# Shaping a nanobody against a DUF493 protein

The surface in question runs across the strands of a DUF493 domain-containing protein from a Pseudomonadota bacterium, over a neighbouring helix and out to the N-terminal tail. The binder covering it is a 125-residue nanobody. All structures and changes in binding here come from computation, not experiment.

Target sequence: MQPPRIEFPADYPVKVVARTRATLRLEVDAVFERHFGPLPADGVSERLSAQGQYTSLTYVPRVEREEQLRALHAELVAMEGVMLVL

Starting nanobody: QVQLQESGGGLVQPGGSLRLSCAASGLTSSIAAMGWFRQAPGKEREFVAMILSVGGLKDYADSVKGRFTISRDNGKNTVYLQMDSLKPEDTAVYYCAAITDDTDSVDPIAAWGSWGQGTQVTVSS

Predicted starting complex, target first:
């Protein structure tokens, strides 16, 4: 499969799945804000798994360059309890 | 639908190397990520590595960082897992898996909706 090419700038959805914890949203918000600046609070989708063990957070940052996604992804996958970053 | 076919498993001595391949077919334009899991006898299936379709971003389990490399062949629907410095604890059935664009799972395991049949990797002690 050839990798898809995204034309930047783009509003690019990023999904983070992590073990549920009380501070998770604040920690992930801080990561996104470091990379993209403030995002609208109502622009973040939060969902819990059926038993509440996992939380899925979806952000839609305005990405100017592919390097921004690479830097964001590297920080997110390094966070404790993060299981999946798409 | 997406179908996955692994190859490249085998028997190797500790410190040796193997390269696993996973060929994807079917509706491959829907693939958002491909990755590898492994399952040792009597243990739960565990994440090994993954690569995103967009940007080729990679992630690895801590236990394989620095030893395993995931990659993708340009122009083909094949993902590879290069396994170096193999240890007996790497012995397992290795499964290729894919996440498609239409997944909405909150469960990080259930997000992987397509699976290969598995290929055995044995590292003799």
């Amino acid at each position: 499969m050839q990798p898809p090419r995204i034309e930047f700038p783009a509003d690019y959805p990023v999904k983070v799945v992590a073990r549920t914890r009380a501070t998770l949203r604040l920690e992930v918000d801080a990561v996104f804000e470091r990379h993209f600046g403030p995002l609208p609070a109502d622009g973040v989708s939060e969902r819990l798994s059926a038993q509440g063990q996992y939380t899925s957070l979806t952000y839609v940052p305005r990405v100017e360059r592919e390097e921004q996604l690479r830097a964001l992804h590297a920080e997110l996958v390094a966070m404790e309890g993060v299981m999946l970053v798409l | 639908q997406v179908q996955l076919q692994e190859s490249g498993g085998g028997l190797v001595q500790p410190g040796g190397s193997l390269r696993l391949s996973c060929a994807a077919s079917g509706l491959t334009s829907s693939i958002a990520a491909m990755g590898w899991f492994r399952q040792a006898p009597g243990k739960e299936r565990e994440f090994v590595a993954m690569i995103l379709s967009v940007g080729g971003l990679k992630d690895y389990a801590d236990s394989v960082k620095g030893r395993f490399t995931i990659s993708r062949d340009n122009g083909k629907n094949t993902v590879y897992l290069q396994m170096d410095s193999l240890k007996p604890e790497d012995t397992a059935v290795y499964y290729c898996a894919a996440i498609t664009d239409d997944t909405d799972s909150v469960d990080p395991i259930a997000a992987w909706g397509s699976w290969g049949q598995g290929t055995q990797v044995t590292v003799s002690s």

Numbering is sequential along each chain and follows no antibody scheme. At the start, the nanobody's CDR2 loop lies against the target's helix at Arg70, His73 and Val77, and against its strand residues Leu84 and Leu86. CDR3 shares those leucines and reaches across the sheet, while the framework meets the tail. Every swap is made in the nanobody, and each mutant is compared with the current lead, initially the starting design.

## The loops across the sheet

What happens if Leu52Pro and Lys58Pro in CDR2 are combined with Ile99Tyr and Ser105Tyr in CDR3? Computed binding goes down sharply, and the mutant cannot be placed reliably on the target. The binder's Leu52 and Ile99 had covered target Leu86, Lys58 had grazed target His73, and Ser105 had made a backbone hydrogen bond with target Lys15. Prolines could strain the loop and tyrosines could crowd the sheet, but this mutant cannot separate those effects.

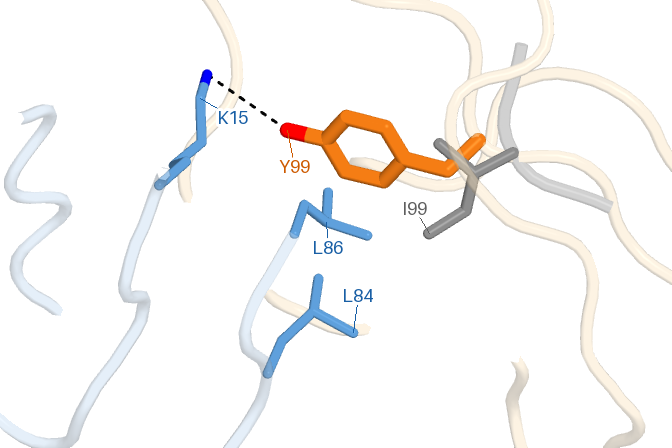
Ile99Tyr beside target Lys15, Leu84 and Leu86, with the old side chain in gray, the new one in orange and the target's residues in blue. Dashes in these pictures mark polar contacts in a single prediction; the description keeps to bonds found in a majority of the models.

How about Ala33Val, Leu57Lys, Asp104Trp and Val106Leu, spread over all three CDRs? Predicted affinity is far lower, again without a trustworthy model of the complex. The binder's Ala33 had only brushed target Leu86, but Asp104 had a salt bridge with target Arg47, which tryptophan cannot form. Lysine puts a positive charge where binder Leu57 met target Arg70, and leucine needs more room than Val106 took along target Arg47 to Ser49. Any of these might contribute.

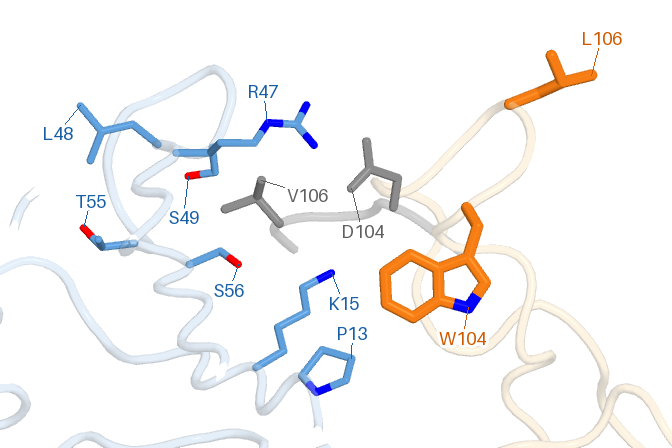
Val106Leu and Asp104Trp, laid onto the earlier design's pose, near target Lys15, Arg47, Leu48 and Ser49.

## CDR2 along the helix

Does Lys58Thr, alone in CDR2, make a difference? It does: the mutant is expected to be a stronger binder and becomes the current lead. Threonine, like lysine, only skims target His73. Further away, binder Gly75 gains a backbone hydrogen bond with target Met1, and binder Asp107 settles against target Tyr54. The benefit may be indirect, through the way the loop sits, since the local contact does not explain it.

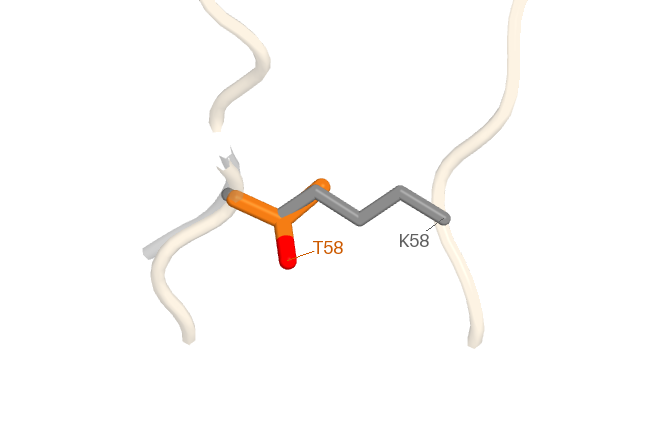
Lys58Thr, with no target residue close enough to be drawn.

Next door, what does Asp59Glu do? Computed binding goes down. Glutamate keeps the charge and the contact with target Val77, and its extra carbon lets it reach target His73. However, the hydrogen bond between binder Gly75 and target Met1 disappears. The longer side chain may nudge the nanobody out of position, so an added contact need not be a gain.

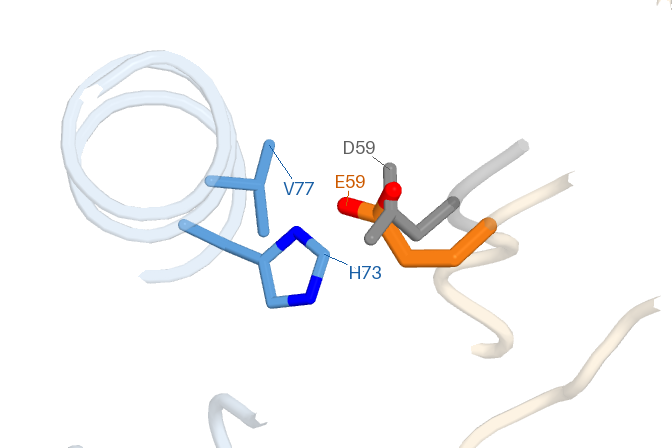
Asp59Glu beside target His73 and Val77.

What if a CDR2 glycine is given a side chain, with Gly55Leu? Predicted affinity is higher, and this mutant takes over as the current lead, keeping Thr58. Glycine offered a backbone hydrogen bond to target Arg70, whereas leucine lies against target Glu66, Leu69 and Arg70. A nonpolar side chain plausibly suits both Leu69 and the carbon stems of its charged neighbours. The binder's Ile31, Met34 and Ile51 also come to touch target Met1, although the Gly75 bond to it is lost.

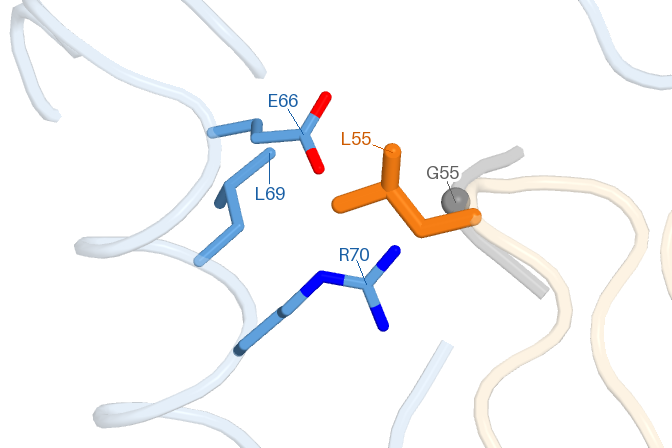
Gly55Leu against target Glu66, Leu69 and Arg70.

Two positions along, how does Leu57Tyr fare? Computed binding is about the same, so Leu57 stays. Tyrosine keeps leucine's contacts with target Arg70 and His73, adds Leu69, and hydrogen-bonds to Glu66 and the Arg70 backbone. Binder Leu55 also reaches target Tyr12. Meanwhile the binder's Ile31, Met34 and Ile51 let go of target Met1, so gains at the helix may be offset at the tail.

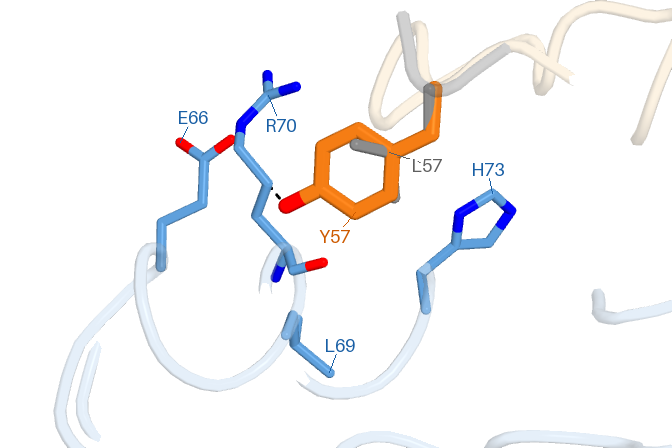
Leu57Tyr among target Glu66, Leu69, Arg70 and His73.

## Between the tail and target Leu86

Can CDR2 give up a small side chain, as in Ser53Gly? The mutant is expected to be a weaker binder. Serine touched target Met1, while glycine makes no lasting contact, and the binder's Ile31, Met34 and Ile51 lose Met1 too. Serine may help hold the end of the tail in place, or glycine may leave the loop too flexible.

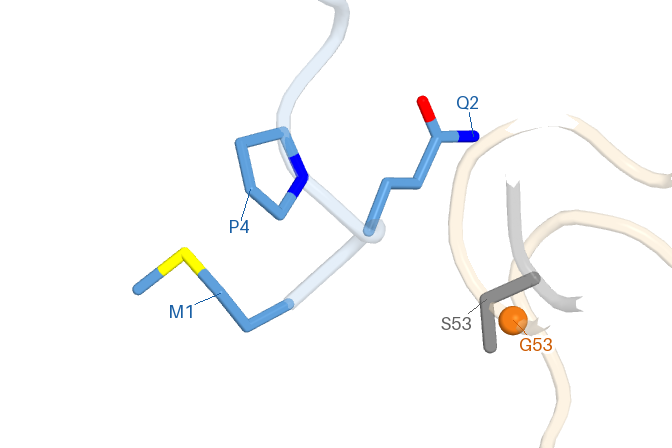
Ser53Gly near target Met1, Gly-free tail residues Gln2 and Pro4.

Is a swap as conservative as Leu52Ile, also in CDR2, felt at all? Yes, predicted affinity is lower. Isoleucine still meets target Leu86, but the Met1 contacts of binder Ile31, Met34 and Ile51 are lost. The two side chains are the same size, so shape is the likelier cause: isoleucine branches closer to the backbone.

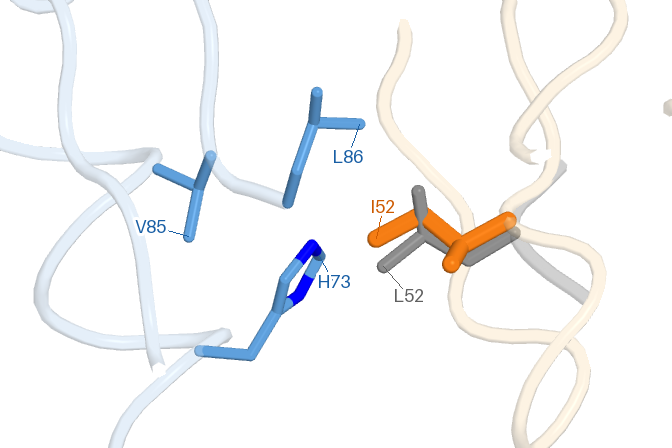
Leu52Ile near target His73, Val85 and Leu86.

And Leu52Pro, this time by itself? Computed binding goes down steeply. Proline has no persistent contact with the target, leaving Leu86 without this partner, and the same Met1 contacts vanish. Its ring also restricts the backbone, which may distort CDR2. This swap could have been enough to spoil the first mutant, though that does not clear its companions.

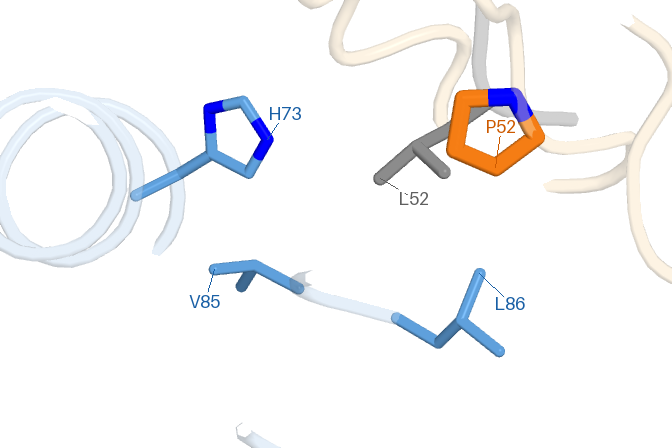
Leu52Pro near target His73, Val85 and Leu86.

What does Leu52Gly do at the same spot? Predicted affinity is lower, though the drop is smaller than with proline. Glycine likewise gives up target Leu86, and the same contacts with target Met1 go. Losing the nonpolar side chain therefore seems costly in itself, with proline probably adding a backbone penalty.

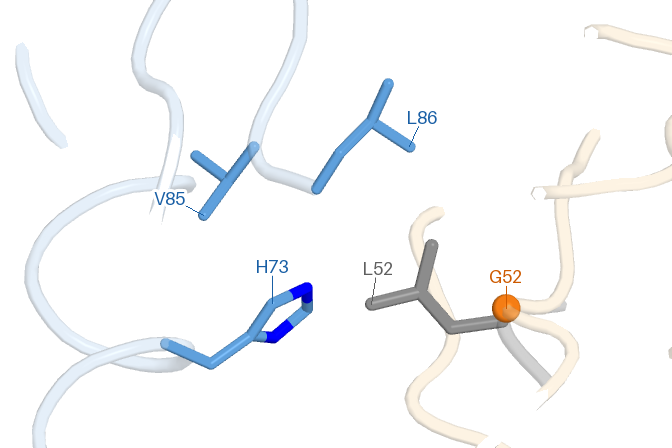
Leu52Gly near target His73, Val85 and Leu86.

## CDR1, the helix and the sheet

Suppose Ile31Trp in CDR1, Leu57Phe and Thr58Ser in CDR2, and Pro108Arg in CDR3 arrive together: what follows? The mutant is expected to be a much weaker binder. Phenylalanine spreads along the target's helix from Glu66 to His73, and serine skims His73 as threonine did. Tryptophan loses target Met1, as do the binder's Met34, Ile51 and Ser53. Arginine keeps only Met83 of the target patch that proline covered, giving up Val17 and Tyr54. A long, charged side chain seems ill suited to that largely nonpolar patch, but no one swap can be blamed.

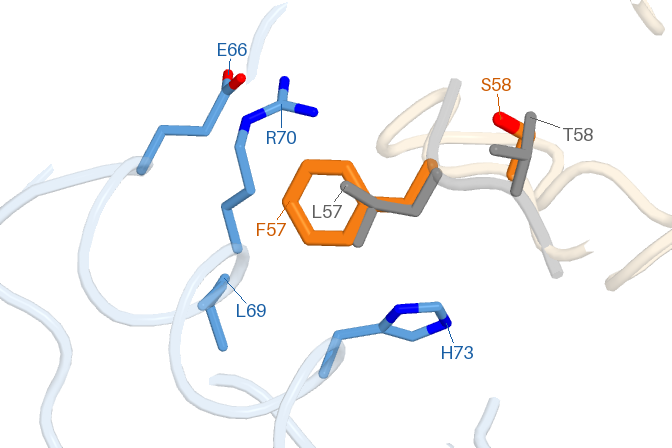
Leu57Phe and Thr58Ser by target Glu66, Leu69, Arg70 and His73.

Does a negative charge in CDR1, from Ala32Glu, matter? Predicted affinity is essentially unchanged, and the swap is not kept. Alanine had no regular partner on the target, and glutamate merely grazes target Leu86, which offers nothing to pair with its charge. The position appears to lie at the margin of the interface.

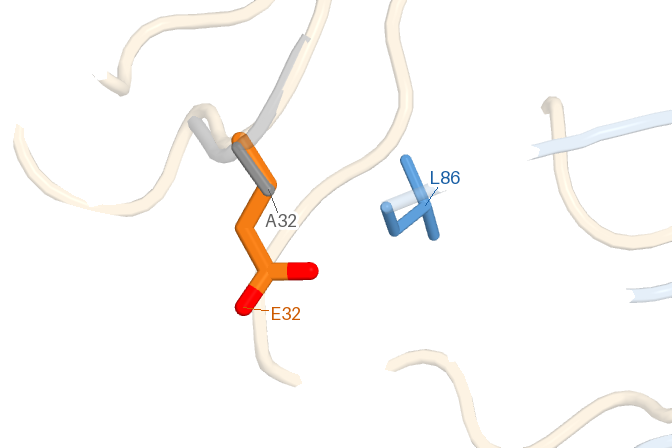
Ala32Glu near target Leu86.

What does Leu57Phe do without its earlier companions? Computed binding holds about level, so leucine remains. The ring adds target Glu66 and Leu69 to the Arg70 and His73 contacts, and binder Leu55 gains target Tyr12, while binder Ile31, Ile51 and Ser53 lose target Met1. This resembles the trade seen with tyrosine. It also suggests that the large loss in the combined mutant came from the other swaps or from their interplay.

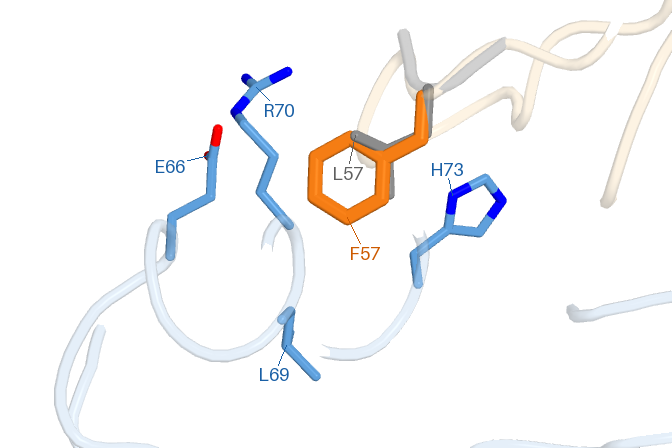
Leu57Phe against target Glu66, Leu69, Arg70 and His73.

Now pair Ser53Arg in CDR2 with Thr103Asp, Val106Thr and Ile109Met in CDR3: which way does it go? Computed binding goes up, and all these swaps join Leu55 and Thr58 in the current lead. Where serine touched only target Met1, arginine stretches along the tail from Met1 to Pro4. Aspartate gives a previously idle position a salt bridge with target Lys15. Threonine keeps valine's contacts with target Arg47, Leu48, Ser49 and Ser56, and position 109 stays clear of the target.

The binder's Asp104 exchanges its salt bridge with target Arg47 for a backbone hydrogen bond, and binder Ser105 regains its own with target Lys15. The wider hold on the tail and the new charge pair are plausible reasons for the gain, but neither is tested alone.

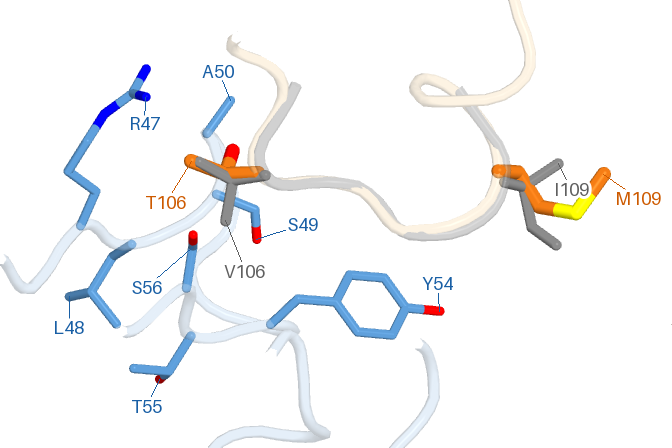
Val106Thr and Ile109Met near target Arg47, Leu48, Ser49, Tyr54 and Ser56.

## CDR2 and its neighbours

What about a charge at position 57, with Leu57Asp? Predicted affinity is much lower. Aspartate does form a salt bridge with target Arg70 and still touches His73. But binder Leu55 loses Arg70, binder Val54 loses target Tyr12, and binder Asn77 loses its hydrogen bond to the target's Met1 backbone. Since leucine, phenylalanine and tyrosine all serve about equally here, the site seems to need nonpolar bulk that a charge pair cannot replace.

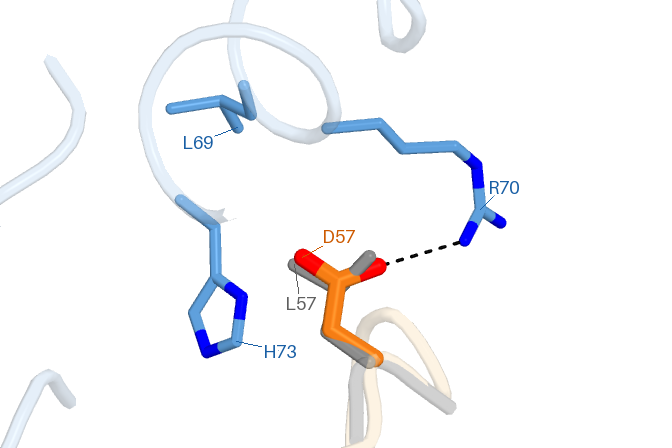
Leu57Asp beside target Leu69, Arg70 and His73.

How does the nanobody take Leu52Gly, Arg53Asn and Leu55Tyr in CDR2, along with Ile99Leu in CDR3? It is expected to be a far weaker binder, and no dependable placement emerges. The original residues held the target's Leu86, tail, helix and Leu84, so several supports change at once. Leu52Gly was already unfavourable alone in an earlier lead, and the share of the others is unknown.

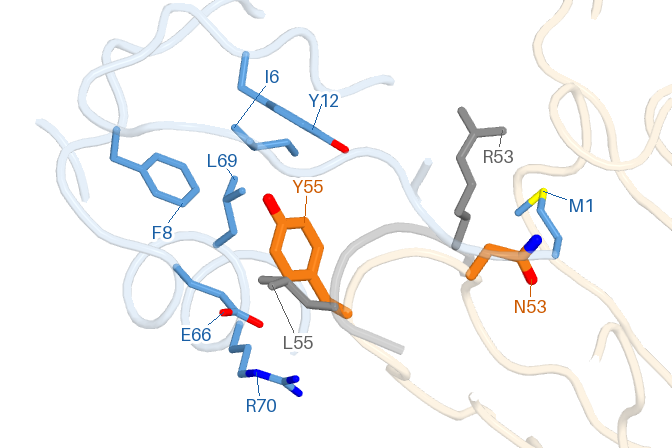
Leu55Tyr and Arg53Asn near target Met1, Tyr12, Glu66, Leu69 and Arg70.

What comes of Met34Val, Arg53Trp, Leu57Thr and Pro108Leu, which touch every CDR? Computed binding goes down a long way, and the nanobody shifts on the target. Valine and tryptophan both lose the tail, threonine keeps target His73 but not Arg70, and leucine trades target Tyr54 for Leu84. The binder's Lys76 and Asn77 lose their hydrogen bonds with target Met1, and its Asp59 leaves target Val77. Fresh contacts from binder Leu52 and Leu55 to target His73 apparently do not compensate, and the cause cannot be pinned on one swap.

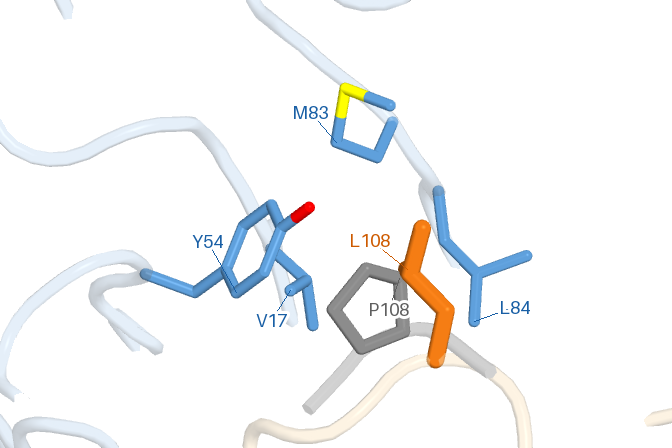
Pro108Leu by target Val17, Tyr54, Met83 and Leu84.

Is there room in CDR2 for Leu52Tyr? Predicted affinity is far lower. Tyrosine keeps target Leu86, adds His73 and Val85, and hydrogen-bonds to the Val85 backbone. Yet binder Leu57 comes away from target Arg70, binder Asp59 from target Val77, and binder Asn77 loses its bond to target Met1. The ring may act as a wedge, gaining local contacts while prying neighbours loose.

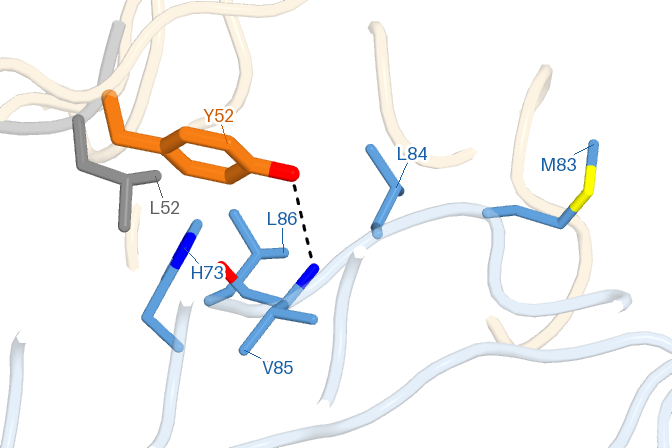
Leu52Tyr among target His73, Met83, Leu84, Val85 and Leu86.

## The whole interface

The best design overall carries Ser53Arg, Gly55Leu, Lys58Thr, Thr103Asp, Val106Thr and Ile109Met. It is expected to be a much stronger binder than the starting nanobody, and its interface is modelled with confidence.

Final nanobody: QVQLQESGGGLVQPGGSLRLSCAASGLTSSIAAMGWFRQAPGKEREFVAMILRVLGLTDYADSVKGRFTISRDNGKNTVYLQMDSLKPEDTAVYYCAAITDDDDSTDPMAAWGSWGQGTQVTVSS

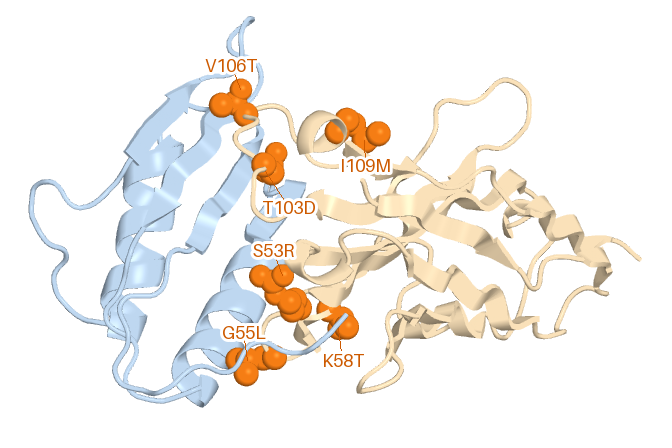
The final complex, with the target in pale blue, the binder in pale orange and the side chains that differ from the start as orange spheres.

So what does this target want? The predictions favor a nonpolar centre, with binder Met50, Leu52 and Ile99 covering target Leu84 and Leu86. Position 52 is particular: leucine outdoes isoleucine, glycine, proline and tyrosine. Along the helix they favor leucine over glycine at binder position 55, leucine or an aromatic ring at 57, threonine over lysine at 58, and aspartate over glutamate at 59.

At the edges, the favored design lays Arg53 along the target's tail, pairs Asp103 with target Lys15, and keeps Pro108 on target Val17, Tyr54 and Met83, although the evidence for these choices comes from combined swaps. The predictions argue against proline or a large ring at 52, glycine at 53 and aspartate at 57. They also warn against judging a swap by its own new contacts, because several mutants gain locally while loosening the hold on the helix or the tail.